Side-chain requirements of a minibinder against a glutathione-dependent peroxiredoxin

The binder covered a largely helical patch of a glutathione-dependent peroxiredoxin, where a tryptophan and a proline lay among acidic side chains and beside a short loop. All structures and binding outcomes described here were computed, and none was measured.

The target sequence was: MTPKTVPDVIFHTRVRNPALEGDNPFEWKDLSTADIFAGKRVVVFGLPGAFTPACSESHLPGYEWLYDEFIAAGIDRVICTAVNDAFVMFQWGKAQGIEKTMMLPDGNGDFAHGLGMLVDRSRQGMGKRSWRYSMLVEDGVITALFAEPGLQDNPAGVPVKVSDAETLLAHIREKE

The 68-residue starting binder was: QPVFDFSRSQLEFFARSPAAVNYYMDRELPRRLARLRGGRARPTPEERREFRRALLEYVRRRLRSYRQ

The predicted pose of the binder on its target:
Amino acid sequence: MTPKTVPDVIFHTRVRNPALEGDNPFEWKDLSTADIFAGKRVVVFGLPGAFTPACSESHLPGYEWLYDEFIAAGIDRVICTAVNDAFVMFQWGKAQGIEKTMMLPDGNGDFAHGLGMLVDRSRQGMGKRSWRYSMLVEDGVITALFAEPGLQDNPAGVPVKVSDAETLLAHIREKE
Amino acid sequence: QPVFDFSRSQLEFFARSPAAVNYYMDRELPRRLARLRGGRARPTPEERREFRRALLEYVRRRLRSYRQ
């Protein structure tokens, strides 16, 4: 197994700025790959998109469910990423009751593309989207990757089989 | 492991998110039942409704005890 590093990209995020008054106290903030991954043990899971059934019913809530277990196992961040803009990711996290998992917009698909996880979903009117996967990243190095089988354009569905939170947590605990 | 053994963080997630309840019912509950019953145990649709109701009542009671 040849070690790979996470793609060097810019994430176009929105963050709360307390100095902004009124109904929209948020501003654009670019975060680089280094801003997120340097010197940290990070869990990342990627999925086809916000507000979609398997993502909403299983993948995302599983990582939020086990968040404290990941932290106890030495993980610094748990990150959900999808090819959706920051506005969509924020509203989805709010609708899902997400408080601890970091919702990271990969709206241009650059991170998914650099990972080899960008697929066409145009048959469903979704454009380009992320495949379903999870990974452990240590100081920018991908040390475990659990990609769902059958990577292809326009899949019938991409269920959560190997990229679930419990599988990754068990892997992390085994290494300890 | 008991079926309804949850951390405070998990209880709070149940209270704020229908997705947490659905995730537990569809993925975690079957795992716990299989361990307790020594095999694969899928509840009937009626049993699922009963477990779901019991879960929500349990969560409500447990969260009230934390607020006292």
């Amino acid at each position: 197994m040849t070690p790979k590093t996470v793609p060097d990209v810019i994430f176009h995020t929105r963050v709360r700025n307390p100095a902004l008054e009124g109904d929209n106290p948020f501003e654009w903030k670019d975060l680089s790959t280094a801003d997120i991954f340097a010197g940290k043990r990070v869990v990342v899971f990627g999925l086809p998109g916000a507000f979609t059934p398997a993502c909403s019913e299983s993948h995302l809530p599983g990582y939020e469910w086990l968040y404290d277990e990941f932290i106890a196992a030495g993980i610094d961040r748990v990150i959900c990423t999808a090819v959706n803009d920051a506005f969509v990711m924020f509203q989805w996290g709010k609708a899902q009751g997400i408080e601890k998992t970091m919702m990271l917009p990969d709206g241009n698909g650059d991170f998914a593309h650099g990972l080899g996880m960008l697929v066409d979903r145009s048959r469903q009117g979704m454009g380009k989207r992320s495949w379903r996967y999870s990974m452990l990243v240590e100081d920018g190095v991908i040390t475990a990757l659990f990609a769902e089988p059958g990577l292809q354009d326009n899949p019938a569905g991409v269920p959560v089989k190997v990229s679930d939170a419990e599988t990754l947590l068990a892997h992390i605990r085994e290494k300890e | 492991q008991p079926v309804f053994d949850f951390s405070r963080s998990q209880l709070e997630f149940f209270a704020r998110s229908p997705a947490a309840v659905n995730y537990y019912m569809d993925r975690e509950l079957p795992r716990r039942l299989a361990r307790l019953r020594g095999g694969r145990a899928r509840p009937t649709p009626e049993e699922r409704r009963e477990f779901r109701r019991a879960l929500l009542e349990y969560v409500r009671r447990r969260l009230r005890s934390y607020r006292q």

In the starting model, binder residues F6, Q10, F13, F14, Y23 and Y24 gathered around target W65. Binder R16 reached the target loop spanning G97 to K100, while binder E28 and R31 lay near target E166. Each mutant was built from the incumbent, the best design up to that point, and compared with it on predicted binding.

The first mutant combined F13W and Y23I and scored far below the incumbent. F13, in the binder's first helix, had rested against target P61, E64, W65 and I98, and Y23, in the second, had covered S58, P61, G62 and W65. The mutant could not be placed reliably on the target. Tryptophan may have crowded one site, or isoleucine underfilled the other, but the two effects could not be separated.

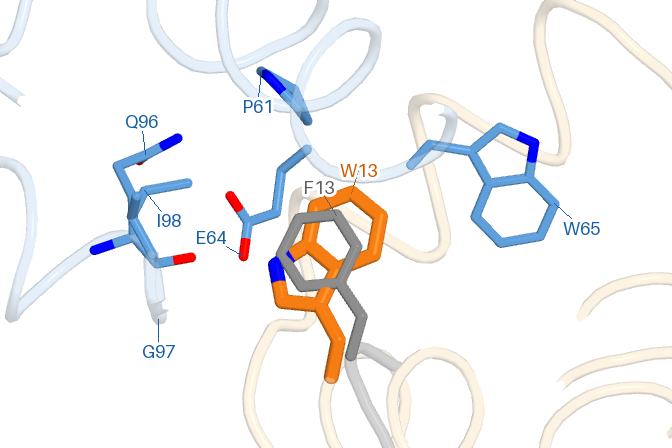
F13W is shown near target P61, E64, W65 and I98, with the mutant laid onto the earlier design's pose, the old side chain gray, the new one orange and target residues blue. Only one of the repeated predictions is pictured each time, with dashes for its possible hydrogen bonds; the text follows the consensus of the predictions, so the two can differ.

F6L together with F13Y scored below the incumbent. Leucine at position 6, in the loop before the first helix, still touched target W65. Tyrosine at 13 kept E64 and W65 but lost P61 and I98, and binder E28 no longer lay close to target E166. The added hydroxyl may have suited the nonpolar surroundings of position 13 poorly, although neither mutation was isolated.

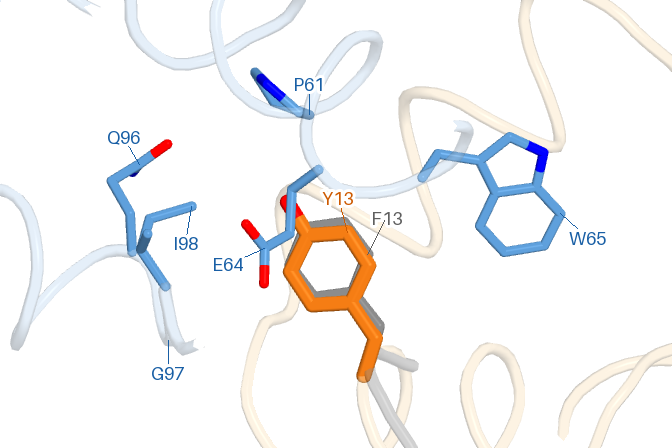
F13Y is shown with target P61, E64, W65 and I98.

Pairing R16M with R27K gave a mutant that scored far below the incumbent. R16, in the first helix, had formed salt bridges with target E64 and E99 and a hydrogen bond to the G97 backbone. R27, in the second, had hydrogen-bonded to target S58 and the V160 backbone. No dependable binding mode emerged. Lysine preserves a positive charge and methionine does not, which made position 16 the likelier cause.

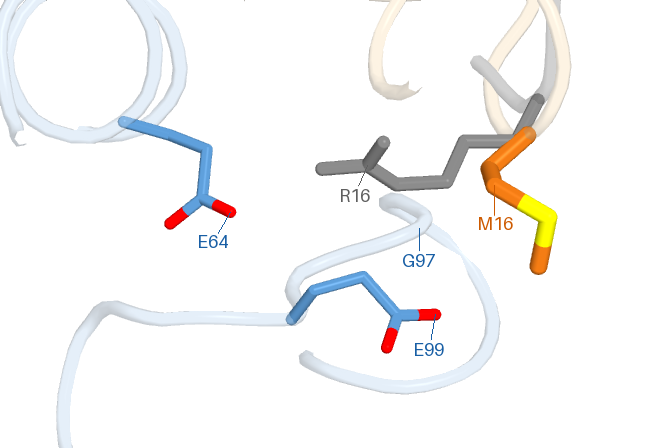
R16M is shown with target E64, G97 and E99.

R16A alone also scored far below the incumbent. Alanine could neither pair with the two target glutamates nor reach the G97 carbonyl, and the complex was again too uncertain to interpret. Removing this arginine's side chain was therefore enough to undo the predicted interface.

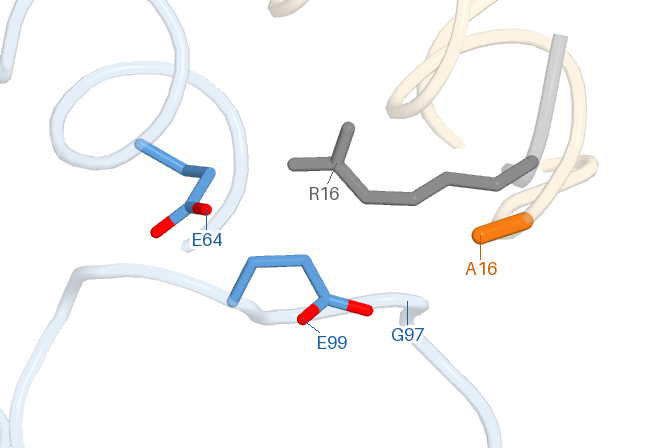
R16A is shown with target E64, G97 and E99.

The single mutation Y24H scored far below the incumbent. From the second helix, the tyrosine had leaned on target W65, whereas the histidine mutant had no well-defined position on the target. A smaller, more polar ring probably made a poorer partner for the indole, though the old contact alone hardly explained so large a loss.

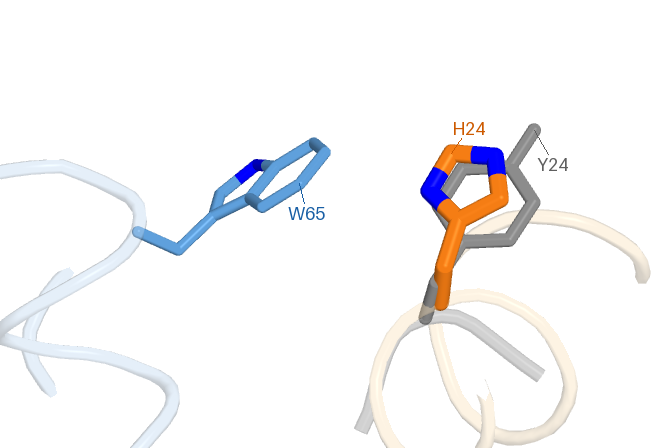
Y24H is shown beside target W65.

A mutant carrying E28R and P45A scored above the incumbent and replaced it. E28, in the second helix, had put a negative charge close to target E166. Arginine turned that like-charge pairing into a salt bridge and also lay against W65. Position 45, in the third helix, made no lasting target contact with either side chain. The charge reversal was thus the more plausible source of the gain, but it was not tested alone, and both mutations were carried forward.

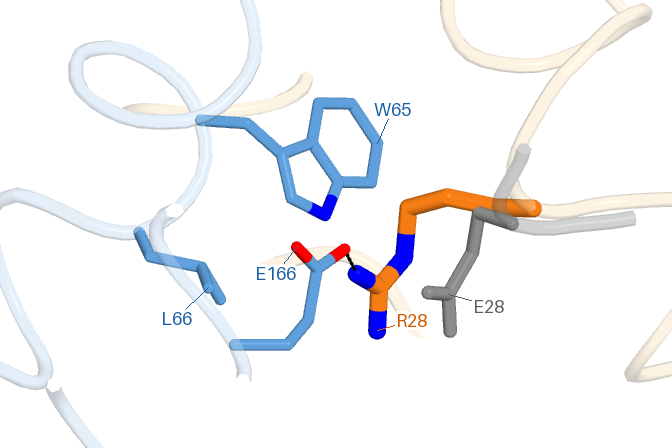
E28R is shown with target W65, L66 and E166.

With F6I, the design scored below the new incumbent. Isoleucine still met target W65, and elsewhere binder R27 gained a hydrogen bond to the V160 backbone and a salt bridge with D164, while binder R31 settled against E166. These contacts did not explain the decline. Branching close to the backbone may have made isoleucine an awkward fit.

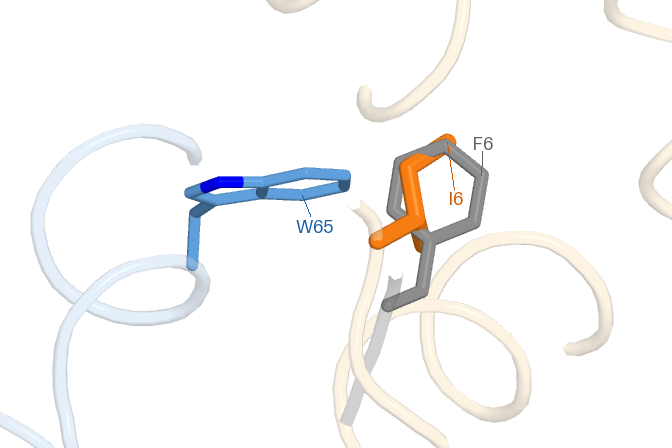
F6I is shown beside target W65.

F13N scored far below the incumbent. It put a short, polar amide where a phenyl ring had spanned target P61, E64, W65 and I98, and no trustworthy arrangement of the complex remained. Since this mutation came alone, it gave direct evidence that the predicted interface depended on position 13, presumably for its nonpolar bulk.

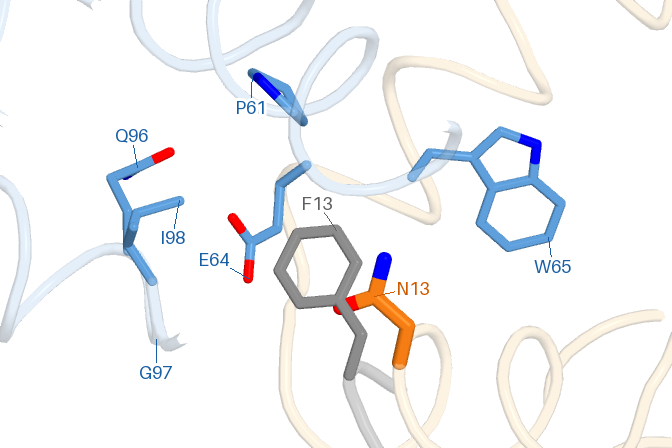
F13N is shown with target P61, E64, W65 and I98.

Next came F14L, which scored above the incumbent. Leucine, in the first helix, retained the contact with target W65, and binder A19 gained one with target Q96. An aromatic ring was evidently unnecessary here, and the smaller side chain may have let the helices settle more closely onto the target. This mutant became the incumbent, carrying F14L along with E28R and P45A.

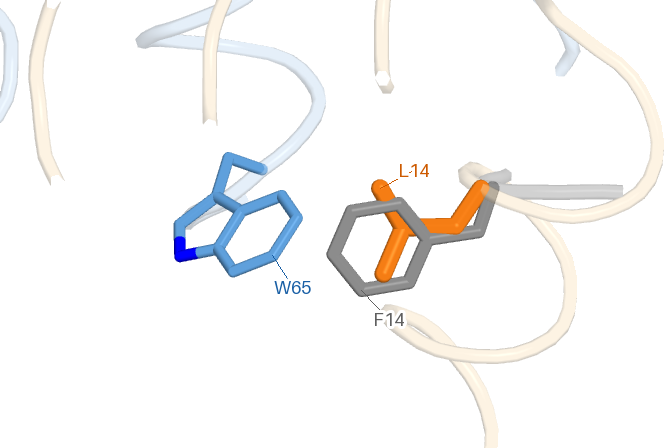
F14L is shown beside target W65.

The S17G mutant scored about level with the incumbent and was not adopted. Serine, in the loop between the first two helices, had hydrogen-bonded to the backbone of target Q96, while glycine made no persistent contact. That bond appeared to contribute little, perhaps because water could readily replace it.

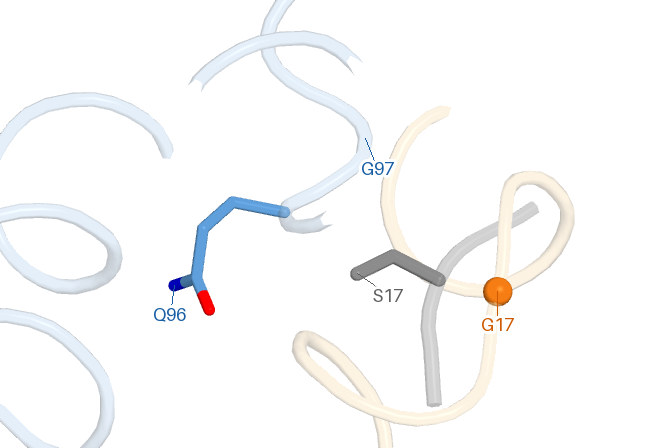
S17G is shown with target Q96 and G97.

Introduced together, F13R and R16F scored far below the incumbent. The new arginine at 13 took over the salt bridge with target E64 and the hydrogen bond to the G97 backbone, but gave up P61, W65 and I98. Phenylalanine at 16 found no stable partner, so the link to E99 vanished, and binder S9 also lost a hydrogen bond to target D68. The same two side chains in exchanged places apparently could not serve both the nonpolar patch and the acidic edge.

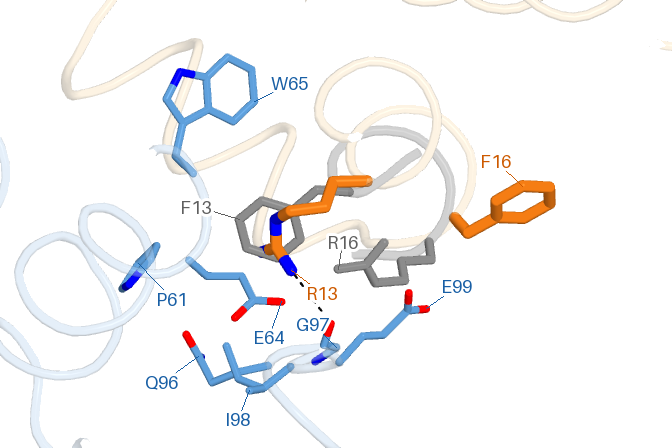
F13R and R16F are shown with target P61, E64, W65, G97, I98 and E99.

The combination of Q10L and R28N scored below the incumbent. Leucine at 10, in the first helix, stayed against target W65 but could not make glutamine's hydrogen bond to its backbone. Asparagine at 28, shorter and uncharged, lost both W65 and the salt bridge with E166. Binder R27 paired with E166 instead, without making up the deficit. Either mutation, or both, could have been responsible.

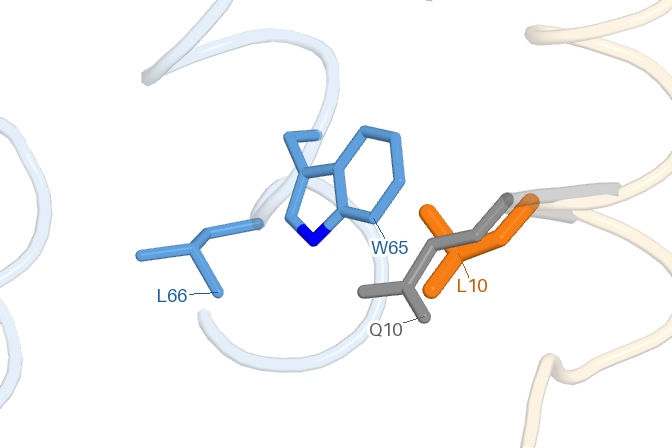
Q10L is shown with target W65 and L66.

F6L with R27K scored above the incumbent, and both mutations were kept. Leucine preserved the contact with target W65. In the incumbent, R27 had formed a salt bridge with target E57 and rested on S58, whereas lysine only grazed S58. Binder S9 also lost its hydrogen bond to target K100, so the contacts offered no clear reason for the gain. Each mutation had appeared earlier in an unfavorable pair, which suggested that their partners, F13Y and R16M, had caused those losses, although the background had since changed.

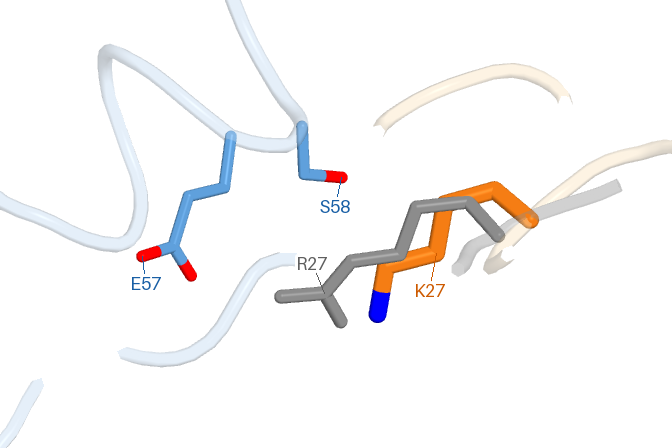
R27K is shown with target E57 and S58.

For A34E, the design scored roughly even with the incumbent, which was retained. Neither alanine nor glutamate at this second-helix position engaged the target consistently, so the added charge probably lay too far away to matter.

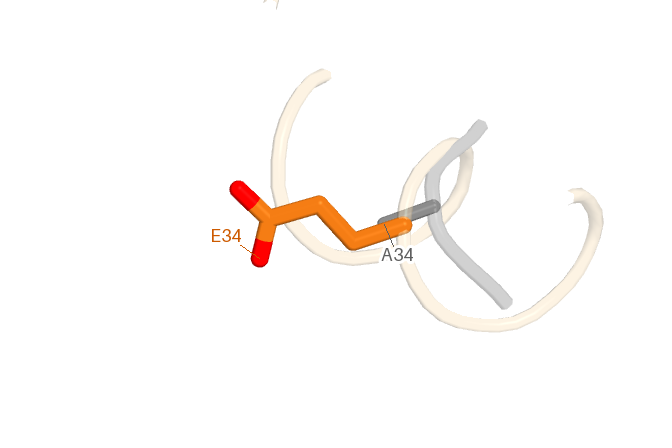
A34E is shown, with no target residue close enough to be drawn.

V3T with A41V scored below the incumbent. Both positions lay in binder loops and had no sustained target contact before or after mutation. The interface gave no explanation, and an effect on the binder's own conformation remained only a possibility.

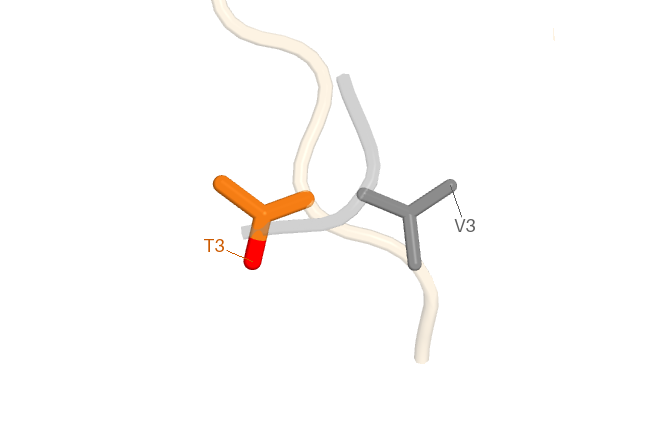
V3T is shown, with no target residue close enough to be drawn.

The best design overall therefore carried F6L, F14L, R27K, E28R and P45A. It scored far above the starting binder, and its interface was predicted with confidence.

Its sequence was: QPVFDLSRSQLEFLARSPAAVNYYMDKRLPRRLARLRGGRARPTAEERREFRRALLEYVRRRLRSYRQ

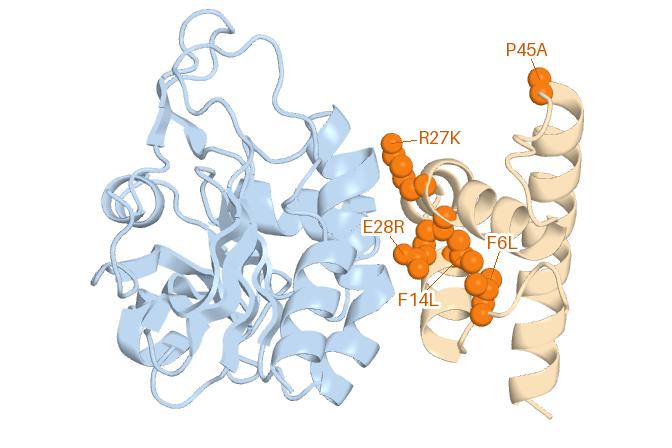
The whole final complex is shown with the target pale blue, the binder pale orange and the side chains that differ from the start as orange spheres.

Taken together, the predictions favored a binder that surrounded target W65 with nonpolar side chains and met the nearby glutamates with positive charge. Phenylalanine at binder position 13 covered target P61, W65 and I98, tyrosines at 23 and 24 flanked W65, and glutamine at 10 bonded to its backbone, although positions 10 and 23 were changed only in pairs. Leucine was preferred at 14 and, alongside lysine at 27, suited position 6. Arginine at 16 tied together target E64, E99 and the G97 backbone, while arginines at 28 and 31 paired with E166. The hydrogen bond from binder S17 appeared dispensable. The predictions argued against polar or larger replacements at 13, loss of the arginine at 16, histidine at 24, isoleucine at 6 and, less directly, a negative charge facing target E166.